The starting design was a nanobody modelled against NAD(+) diphosphatase from Corynebacterium argentoratense. Structures here were computed, and every verdict rests on a prediction rather than a measured affinity.

Target sequence: MDADPQETYPRIDPAIIVAVRNKDTLLMARNAQRPGFFSLIAGYVSVEETIEDTVARELMEETGLRCHNVQYWGSQPWRNNTLMLGFFADSDGVVVGEPDGELEEIRWMTRHDIEALGKEQLPNPASIARRMINEWIHDQPRRP

Starting nanobody: EVQLVESGGGLVQAGGSLRLSCVASGITGDLDDVAWYRQPPGNERDWVATILPALPYYADSVKGRFTVSRDNAKNTLYLQMNSLEPEDTATYYCWDDDRGIWGQGTLVTVSS

Co-folded model of the target and the binder:
């Protein structure tokens, strides 16, 4: 009677990655483990946390910044059964908290600043991080 | 220490095929963020293909002709190149994004 085969489901760990805008700049972050390499703010969703709250929490913890206008962009499967969830957000750039020290450097970069980085200083072109950076770069041209 | 070694390059006529290999040694874990780039003579290195972690991604110039694949049991990344054109002539490199290292390169020459 109860001979149905038992189903198993893979465990998928959600993580957010957020491209944060302030005027004509994008927030870029460098991890101490890889000098000169810049990417976006990312972190795992915590127990009983929404992905939207994760964006705000990770940004505050790593940079001390608040954000608003958080908008889902897209997703990408990642290693170790991770699902990366990409967002754009805005910030006024005012540091109101103490960063947790995970990041060695954060910088507000213009499109020119990012375009001046070498290929080894940016994420792989196929990564969600790079695709989000490229979308922001090409979304609106810089005005004089 | 981690090393990436490309092989499989050579001379091939236009329309032909080649299969490149990139073998990683000294790694801990899988080859999850490894990509193919190429450097045509006298030009900058250009991205060709990436597999992340199971999904392939391609530059527009190679879509439909090249196939990237990976065998984690052998720590090897592959690039199957079909319908080769003279414009595909380049030194092909693999790049490990997590570790920030390049391989030595393997030369592919496509004659008309």
């Amino acid at each position: 009677m109860d001979a149905d085969p038992q189903e198993t489901y893979p465990r998928i760990d959600p993580a957010i990655i957020v491209a944060v805008r302030n005027k004509d700049t994008l927030l870029m972050a460098r991890n101490a483990q890889r000098p000169g390499f810049f990417s976006l703010i990312a972190g795992y969703v915590s127990v009983e946390e929404t992905i939207e709250d994760t964006v705000a929490r990770e940004l505050m913890e790593e940079t001390g910044l608040r954000c608003h206008n958080v908008q889902y962009w897209g997703s990408q499967p990642w290693r170790n059964n991770t699902l990366m969830l990409g967002f754009f957000a805005d910030s006024d750039g005012v540091v109101v908290g103490e960063p947790d020290g995970e990041l060695e450097e954060i910088r507000w970069m213009t499109r020119h600043d990012i375009e001046a980085l070498g290929k080894e200083q940016l994420p792989n072109p196929a990564s969600i991080a790079r695709r989000m950076i490229n979308e922001w770069i090409h979304d609106q041209p810089r005005r004089p | 220490e981690v090393q990436l070694v490309e092989s499989g390059g050579g001379l091939v006529q236009a329309g032909g095929s080649l299969r490149l290999s990139c073998v990683a040694s000294g790694i801990t874990g899988d080859l999850d963020d490894v990509a193919w780039y190429r450097q045509p003579p006298g030009n900058e290195r250009d991205w060709v293909a990436t597999i992340l972690p199971a999904l392939p991604y391609y530059a527009d110039s190679v879509k439909g002709r090249f196939t990237v694949s990976r065998d984690n049991a052998k720590n090897t990344l592959y690039l199957q190149m079909n319908s080769l054109e003279p414009e595909d002539t380049a030194t092909y490199y693999c790049w490990d994004d997590d570790r920030g290292i390049w391989g030595q390169g393997t030369l592919v020459t496509v004659s008309s």

Numbering runs sequentially along each chain, not by an antibody scheme. The binder's CDR2 lay along the target's strand from Q76 to R79 and its loop from N124 to S127. Binder D33 and D98 formed salt bridges with target R79, binder D97 paired with target R34, and framework W47 and W102 rested on target P125 and E120.

Trial 1 combined D33A in CDR1 with D97T in CDR3, removing the acids paired with target R79 and R34. The pair was a predicted non-event for binding. A33 only grazed the target, while T97 kept a backbone hydrogen bond to R34, so those salt bridges seemed dispensable.

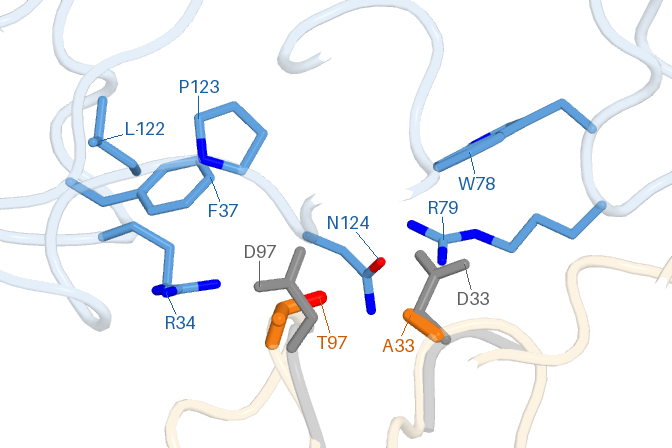
D97T and D33A near target R34, R79 and N124, with old side chains gray, new ones orange and target residues blue. Here and below, any dashes link polar atoms that lie close in one sampled model; the text counts only contacts that most of the models share.

Trial 2 made L52F in CDR2, where leucine packed against target W78 and S127, and D98F in CDR3, where aspartate bridged to R79. Benchmarked against the start, the variant ranked about equally for predicted binding. F52 added target Q76, but F98 made only glancing contact. Gains elsewhere, including a salt bridge from binder E44 to target K119, may have compensated.

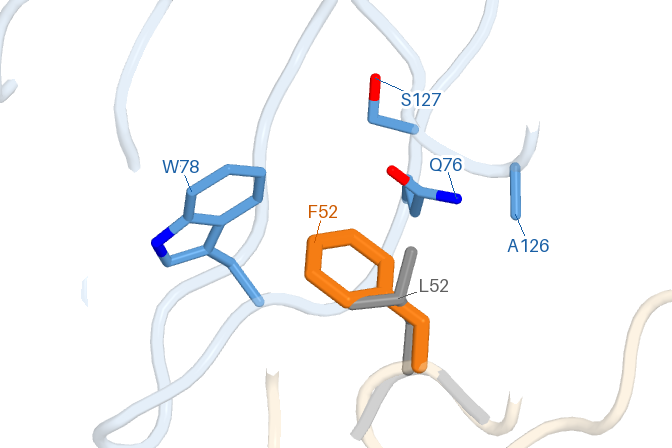
L52F beside target Q76, W78, A126 and S127.

Trial 3 joined L52F to D33S, again changing the residues on target W78 and R79. Together they left modelled binding basically as it was. S33 hardly reached the target, and F52 touched Q76 and W78 while binder P53 lost W78, suggesting an even exchange.

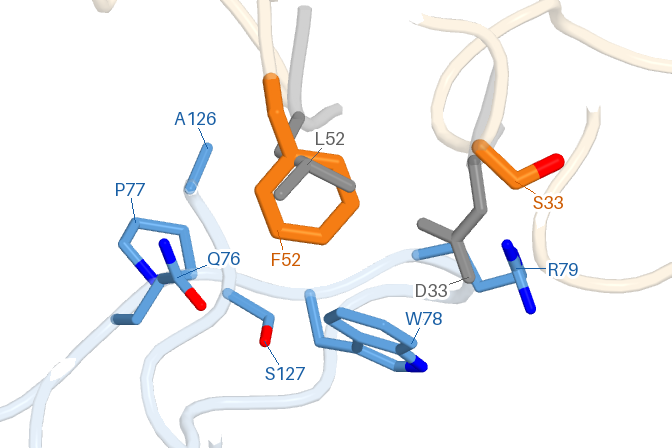
L52F and D33S by target Q76, W78 and R79.

Trial 4 tried T50S in CDR2, where threonine hydrogen-bonded to target N124 and packed against it and A126. The prediction was that complex formation was likely unaffected. Serine lost the packing but kept the bond, so the hydroxyl probably mattered more than the methyl.

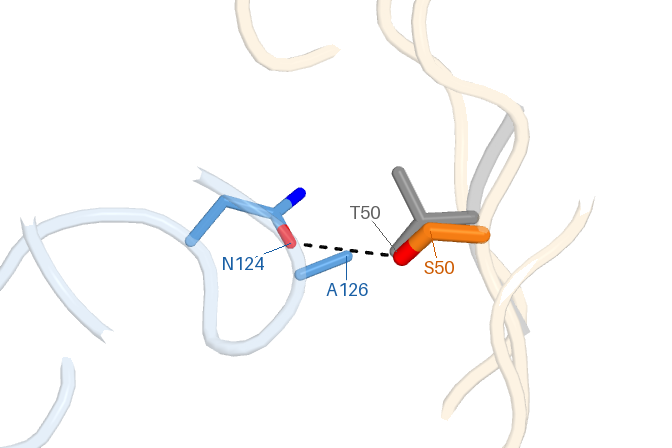
T50S next to target N124 and A126.

Trial 5 paired V34I, at a CDR1 position without lasting target contact, with D97E, at the acid facing target R34. The variant showed better predicted binding and became the best design so far. I34 stayed clear of the target. E97 gave up the salt bridge but kept the backbone bond, packed against target F37 and P123, and hydrogen-bonded to N124 and its backbone. Glutamate's extra reach plausibly helped, although neither replacement was tested alone.

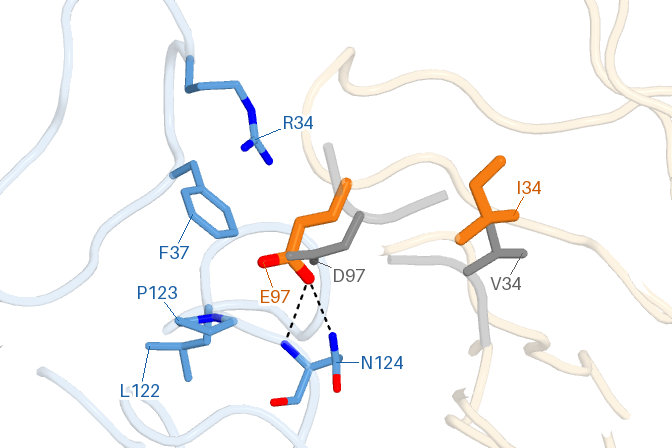
D97E and V34I, with target R34, F37, P123 and N124.

Trial 6 made Y57E in CDR2, where tyrosine leaned on target A126. Binding probably improved, according to the prediction, and E57 was carried forward. It kept A126 and added a salt bridge to R131 on a target helix, while binder D33 and D98 gained contact with W78. An acid apparently suited this positively charged spot.

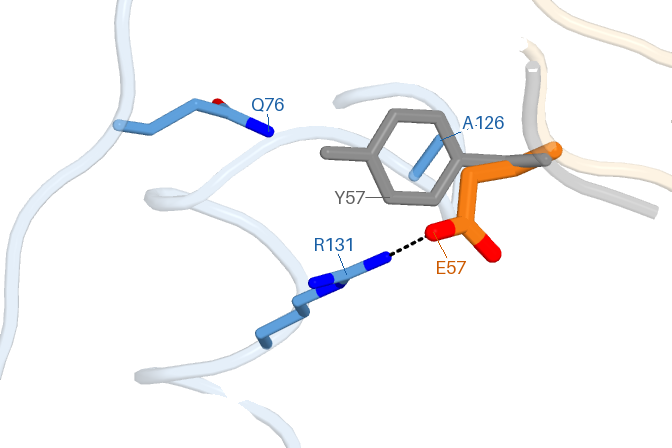
Y57E among target Q76, A126 and R131.

Trial 7 tried L55R in CDR2, where leucine now had no consistent target contact. This was neither a gain nor a loss for computed binding, and was not kept. Arginine also found no partner. Binder E57 lost its bridge to target R131 at no evident cost, so that bridge may not fully explain the preceding gain.

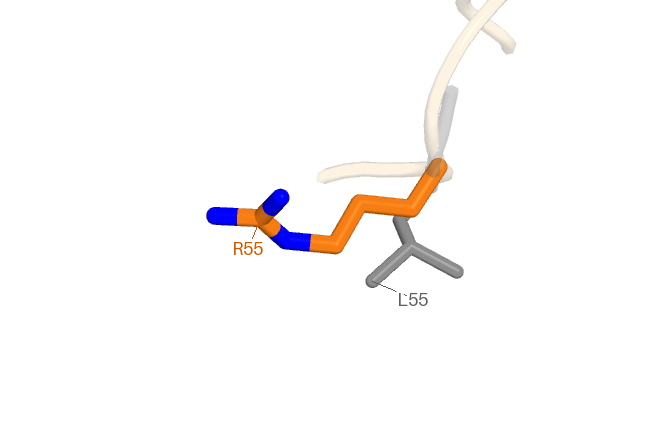
L55R, with no target residue near enough to draw.

Trial 8 combined G29N, at a CDR1 glycine brushing target N80, with E97I, at the glutamate bonded to N124. Against the best design so far, the variant ranked far lower for predicted binding. No reliable pose emerged. Isoleucine cannot make glutamate's side-chain hydrogen bonds, but losing glycine's flexibility could also have hurt.

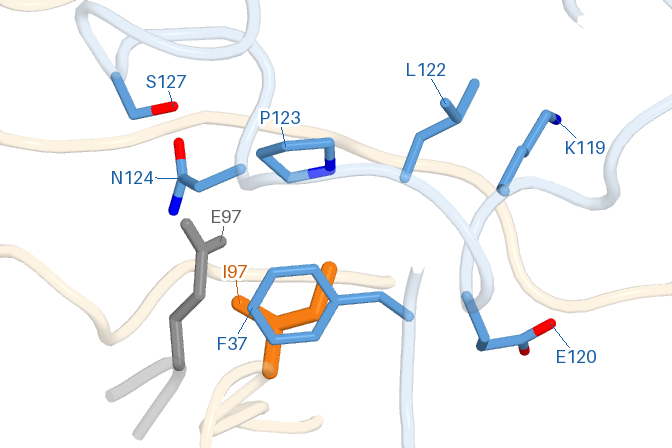
E97I with target F37, P123 and N124.

Trial 9 made D98Y, where aspartate hydrogen-bonded to target W78 and both packed and paired with R79. What this did was sharply reduce modelled binding. Tyrosine merely skimmed target R34 and R79, and binder E97 lost its backbone bond to R34. Since phenylalanine had been tolerated here in trial 2, the interface had perhaps come to depend on this acid.

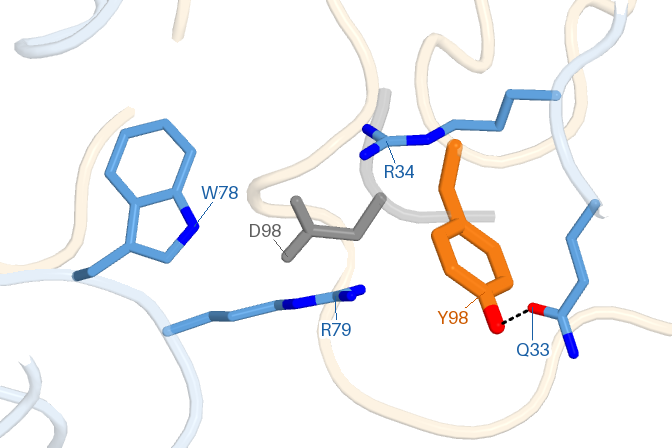
D98Y near target R34, W78 and R79.

Trial 10 combined E57Y and E97L, replacing the glutamates that engaged target R131 and N124. The pair was predicted to strongly disfavor complex formation. Y57 kept only target A126 and L97 only target F37. Hydrophobic packing seemed a poor substitute for the polar bonds, though the blame could not be divided.

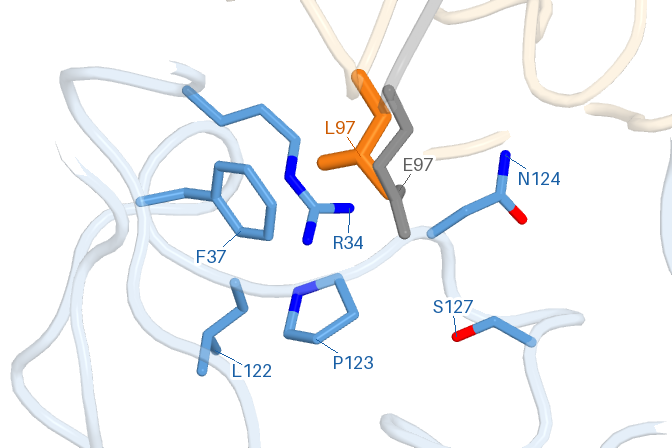
E97L beside target F37, P123 and N124.

Trial 11 made D33K, where aspartate contacted target W78 and R79, and E97S, where glutamate held N124. The variant showed much poorer predicted binding, and its placement was uncertain. Lysine may have been repelled by R79, and serine was probably too short to stand in for glutamate.

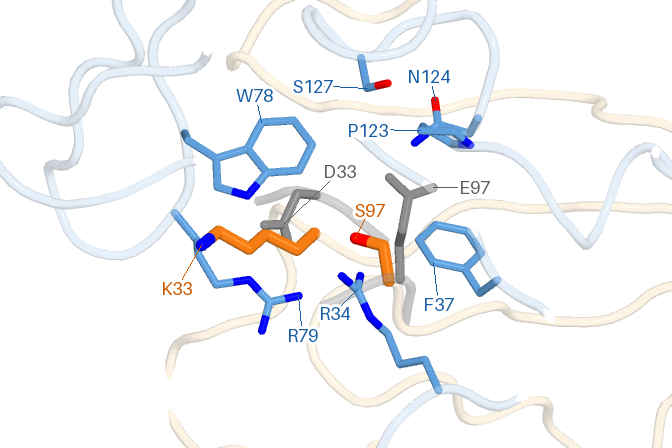
E97S and D33K, with the variant laid onto the earlier design's pose, near target R34, R79 and N124.

Trial 12 tested L52F alone, at the leucine resting on target W78. Binding probably deteriorated, going by the model. F52 kept W78 and reached A126, but binder T50 lost A126. The ring, tolerated earlier in other company, may now have crowded its neighbor.

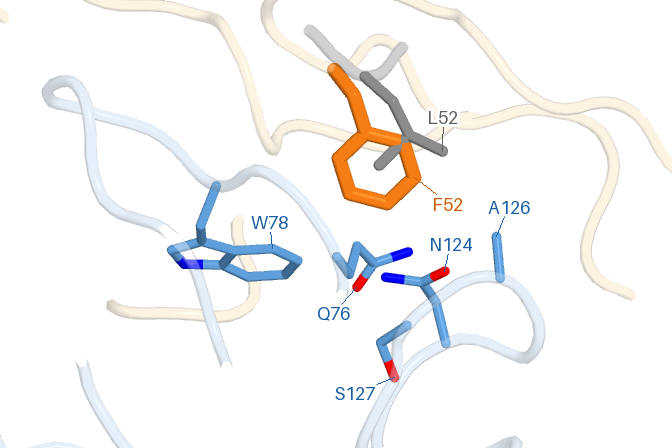
L52F among target W78, N124 and A126.

Trial 13 paired D98Y, at the acid bound to target W78 and R79, with G100D, at a CDR3 glycine grazing target R34. This was a large loss for computed binding. Y98 only packed against R79, and D100 scarcely met target R34 and P35. A nearby acid apparently could not replace D98.

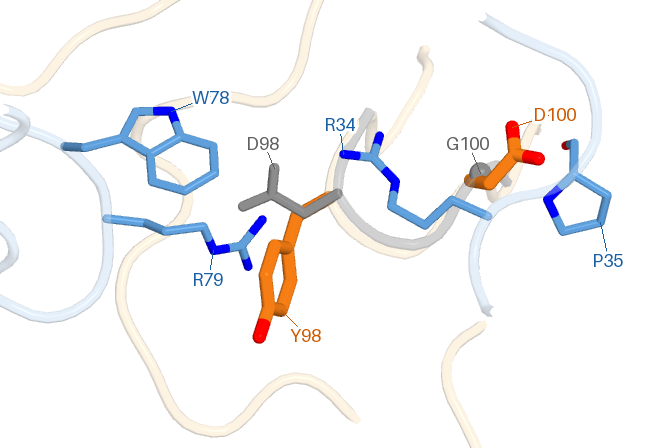
D98Y and G100D by target R34, P35, W78 and R79.

Trial 14 combined D33N, at the aspartate on target W78 and R79, with L55R, at the leucine lacking contacts. The variant ranked higher for predicted binding, and both replacements entered the best design so far. N33 dropped the salt bridge, stayed against W78 and hydrogen-bonded to target N124. R55 still had no steady partner and had been neutral alone, so the uncharged amide was the likelier cause.

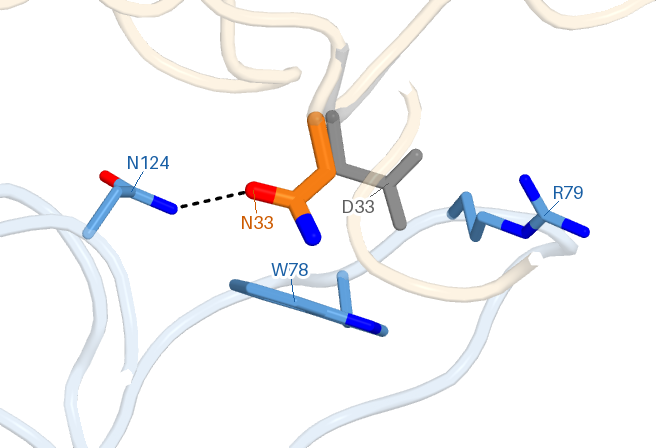
D33N with target W78, R79 and N124.

Trial 15 made D30E in CDR1, where aspartate packed against target R79 and bonded to the backbone of N80. It left modelled binding essentially as it was and was set aside. Glutamate held neither contact, suggesting that this edge of the interface contributed little.

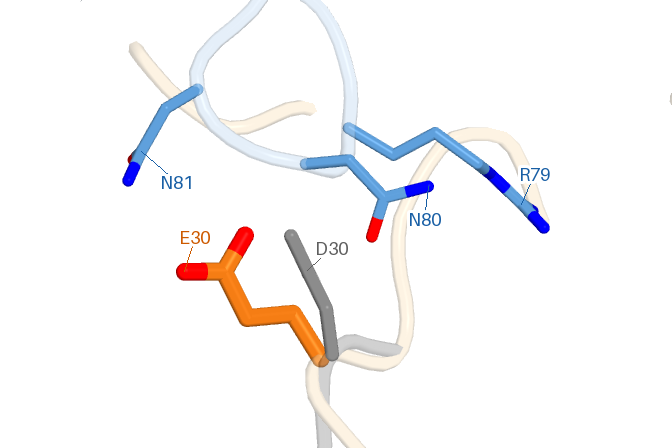
D30E near target R79, N80 and N81.

Trial 16 tried R99N in CDR3, where arginine sat close to the likewise positive target R79. The replacement was predicted to favor complex formation and joined the best design so far. Asparagine only brushed target Q33, R34 and R79, so relief of repulsion was the likely benefit. Binder L52 also gained contact with target A126.

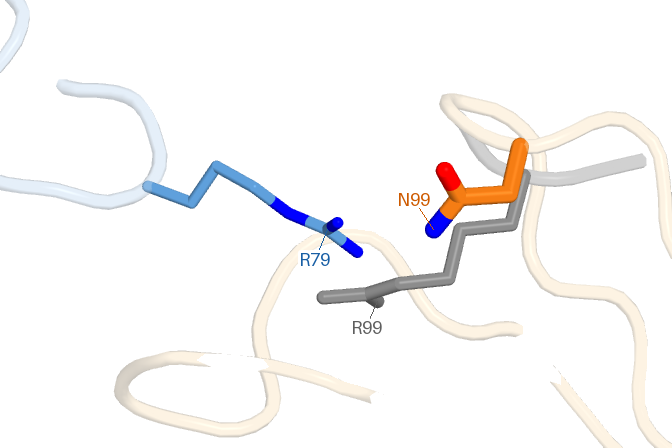
R99N beside target R79.

Trial 17 made N33E, where asparagine touched target W78 and bonded to N124. The variant showed far poorer predicted binding. E33 gained a salt bridge and a hydrogen bond with target R79 but lost N124, while binder L52 lost A126 and E57 lost R131. The longer acid may have pulled the binder toward R79 at the expense of its other contacts.

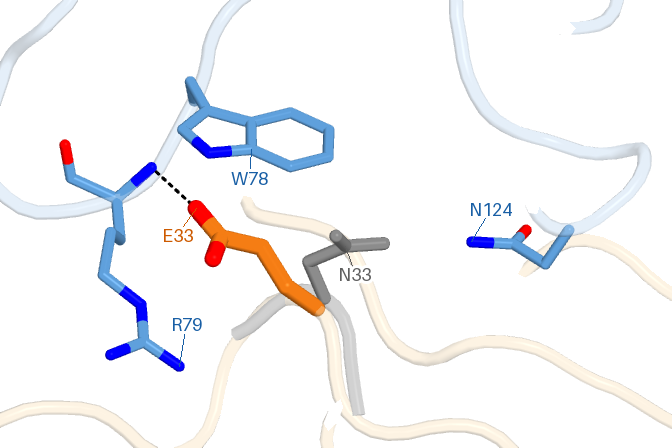
N33E among target W78, R79 and N124.

Trial 18 combined I34D, where isoleucine grazed target R79, with L52I, where leucine packed against W78 and A126. For this variant, computed binding probably weakened. D34 bridged to R79, but I52 and binder P53 lost W78, and binder D98 lost its packing on R79. The new charge pair seemingly did not repay the lost packing, although either replacement could have been responsible.

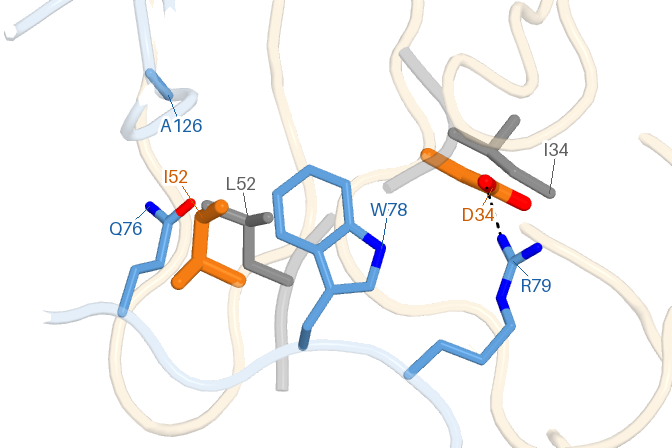
L52I and I34D near target W78, R79 and A126.

The best design overall came from trial 16 and carried D33N, V34I, L55R, Y57E, D97E and R99N. Its predicted binding ranked far above the start, with a confidently modelled interface.

Final design: EVQLVESGGGLVQAGGSLRLSCVASGITGDLDNIAWYRQPPGNERDWVATILPARPEYADSVKGRFTVSRDNAKNTLYLQMNSLEPEDTATYYCWDEDNGIWGQGTLVTVSS

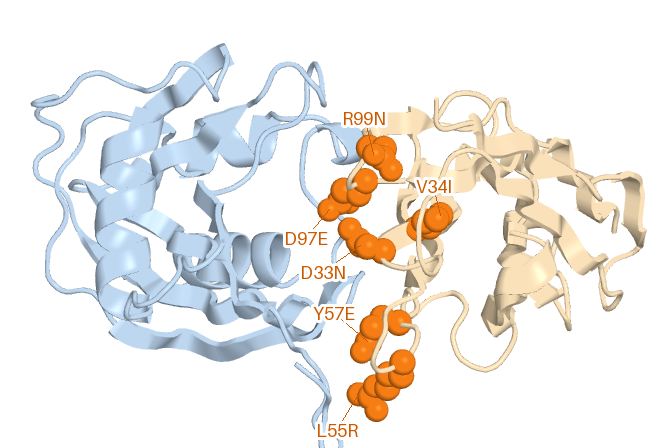
The final complex, with the target pale blue, the binder pale orange and side chains differing from the start as orange spheres.

The predictions favored a binder that held both the target's W78–R79 strand and its loop around N124. On the loop side, that meant glutamate at binder position 97, long enough to bond to N124 while lying on target F37 and P123, a small hydroxyl at 50, and an acid at 57 facing R131. On the strand side, it meant aspartate at 98 against W78 and R79, leucine at 52 on W78, and neutral asparagine at 33 spanning W78 and N124. Binder positions 30 and 55 appeared tolerant.

The predictions argued against arginine at 99 beside target R79 and, in the refined interface, against aromatic rings at 52 or 98. Variants that gave up E97 also fared much worse, though each carried a second replacement. More acid was not automatically favored either: new salt bridges to R79 from 33 or 34 came with lost contacts elsewhere and weaker predicted binding.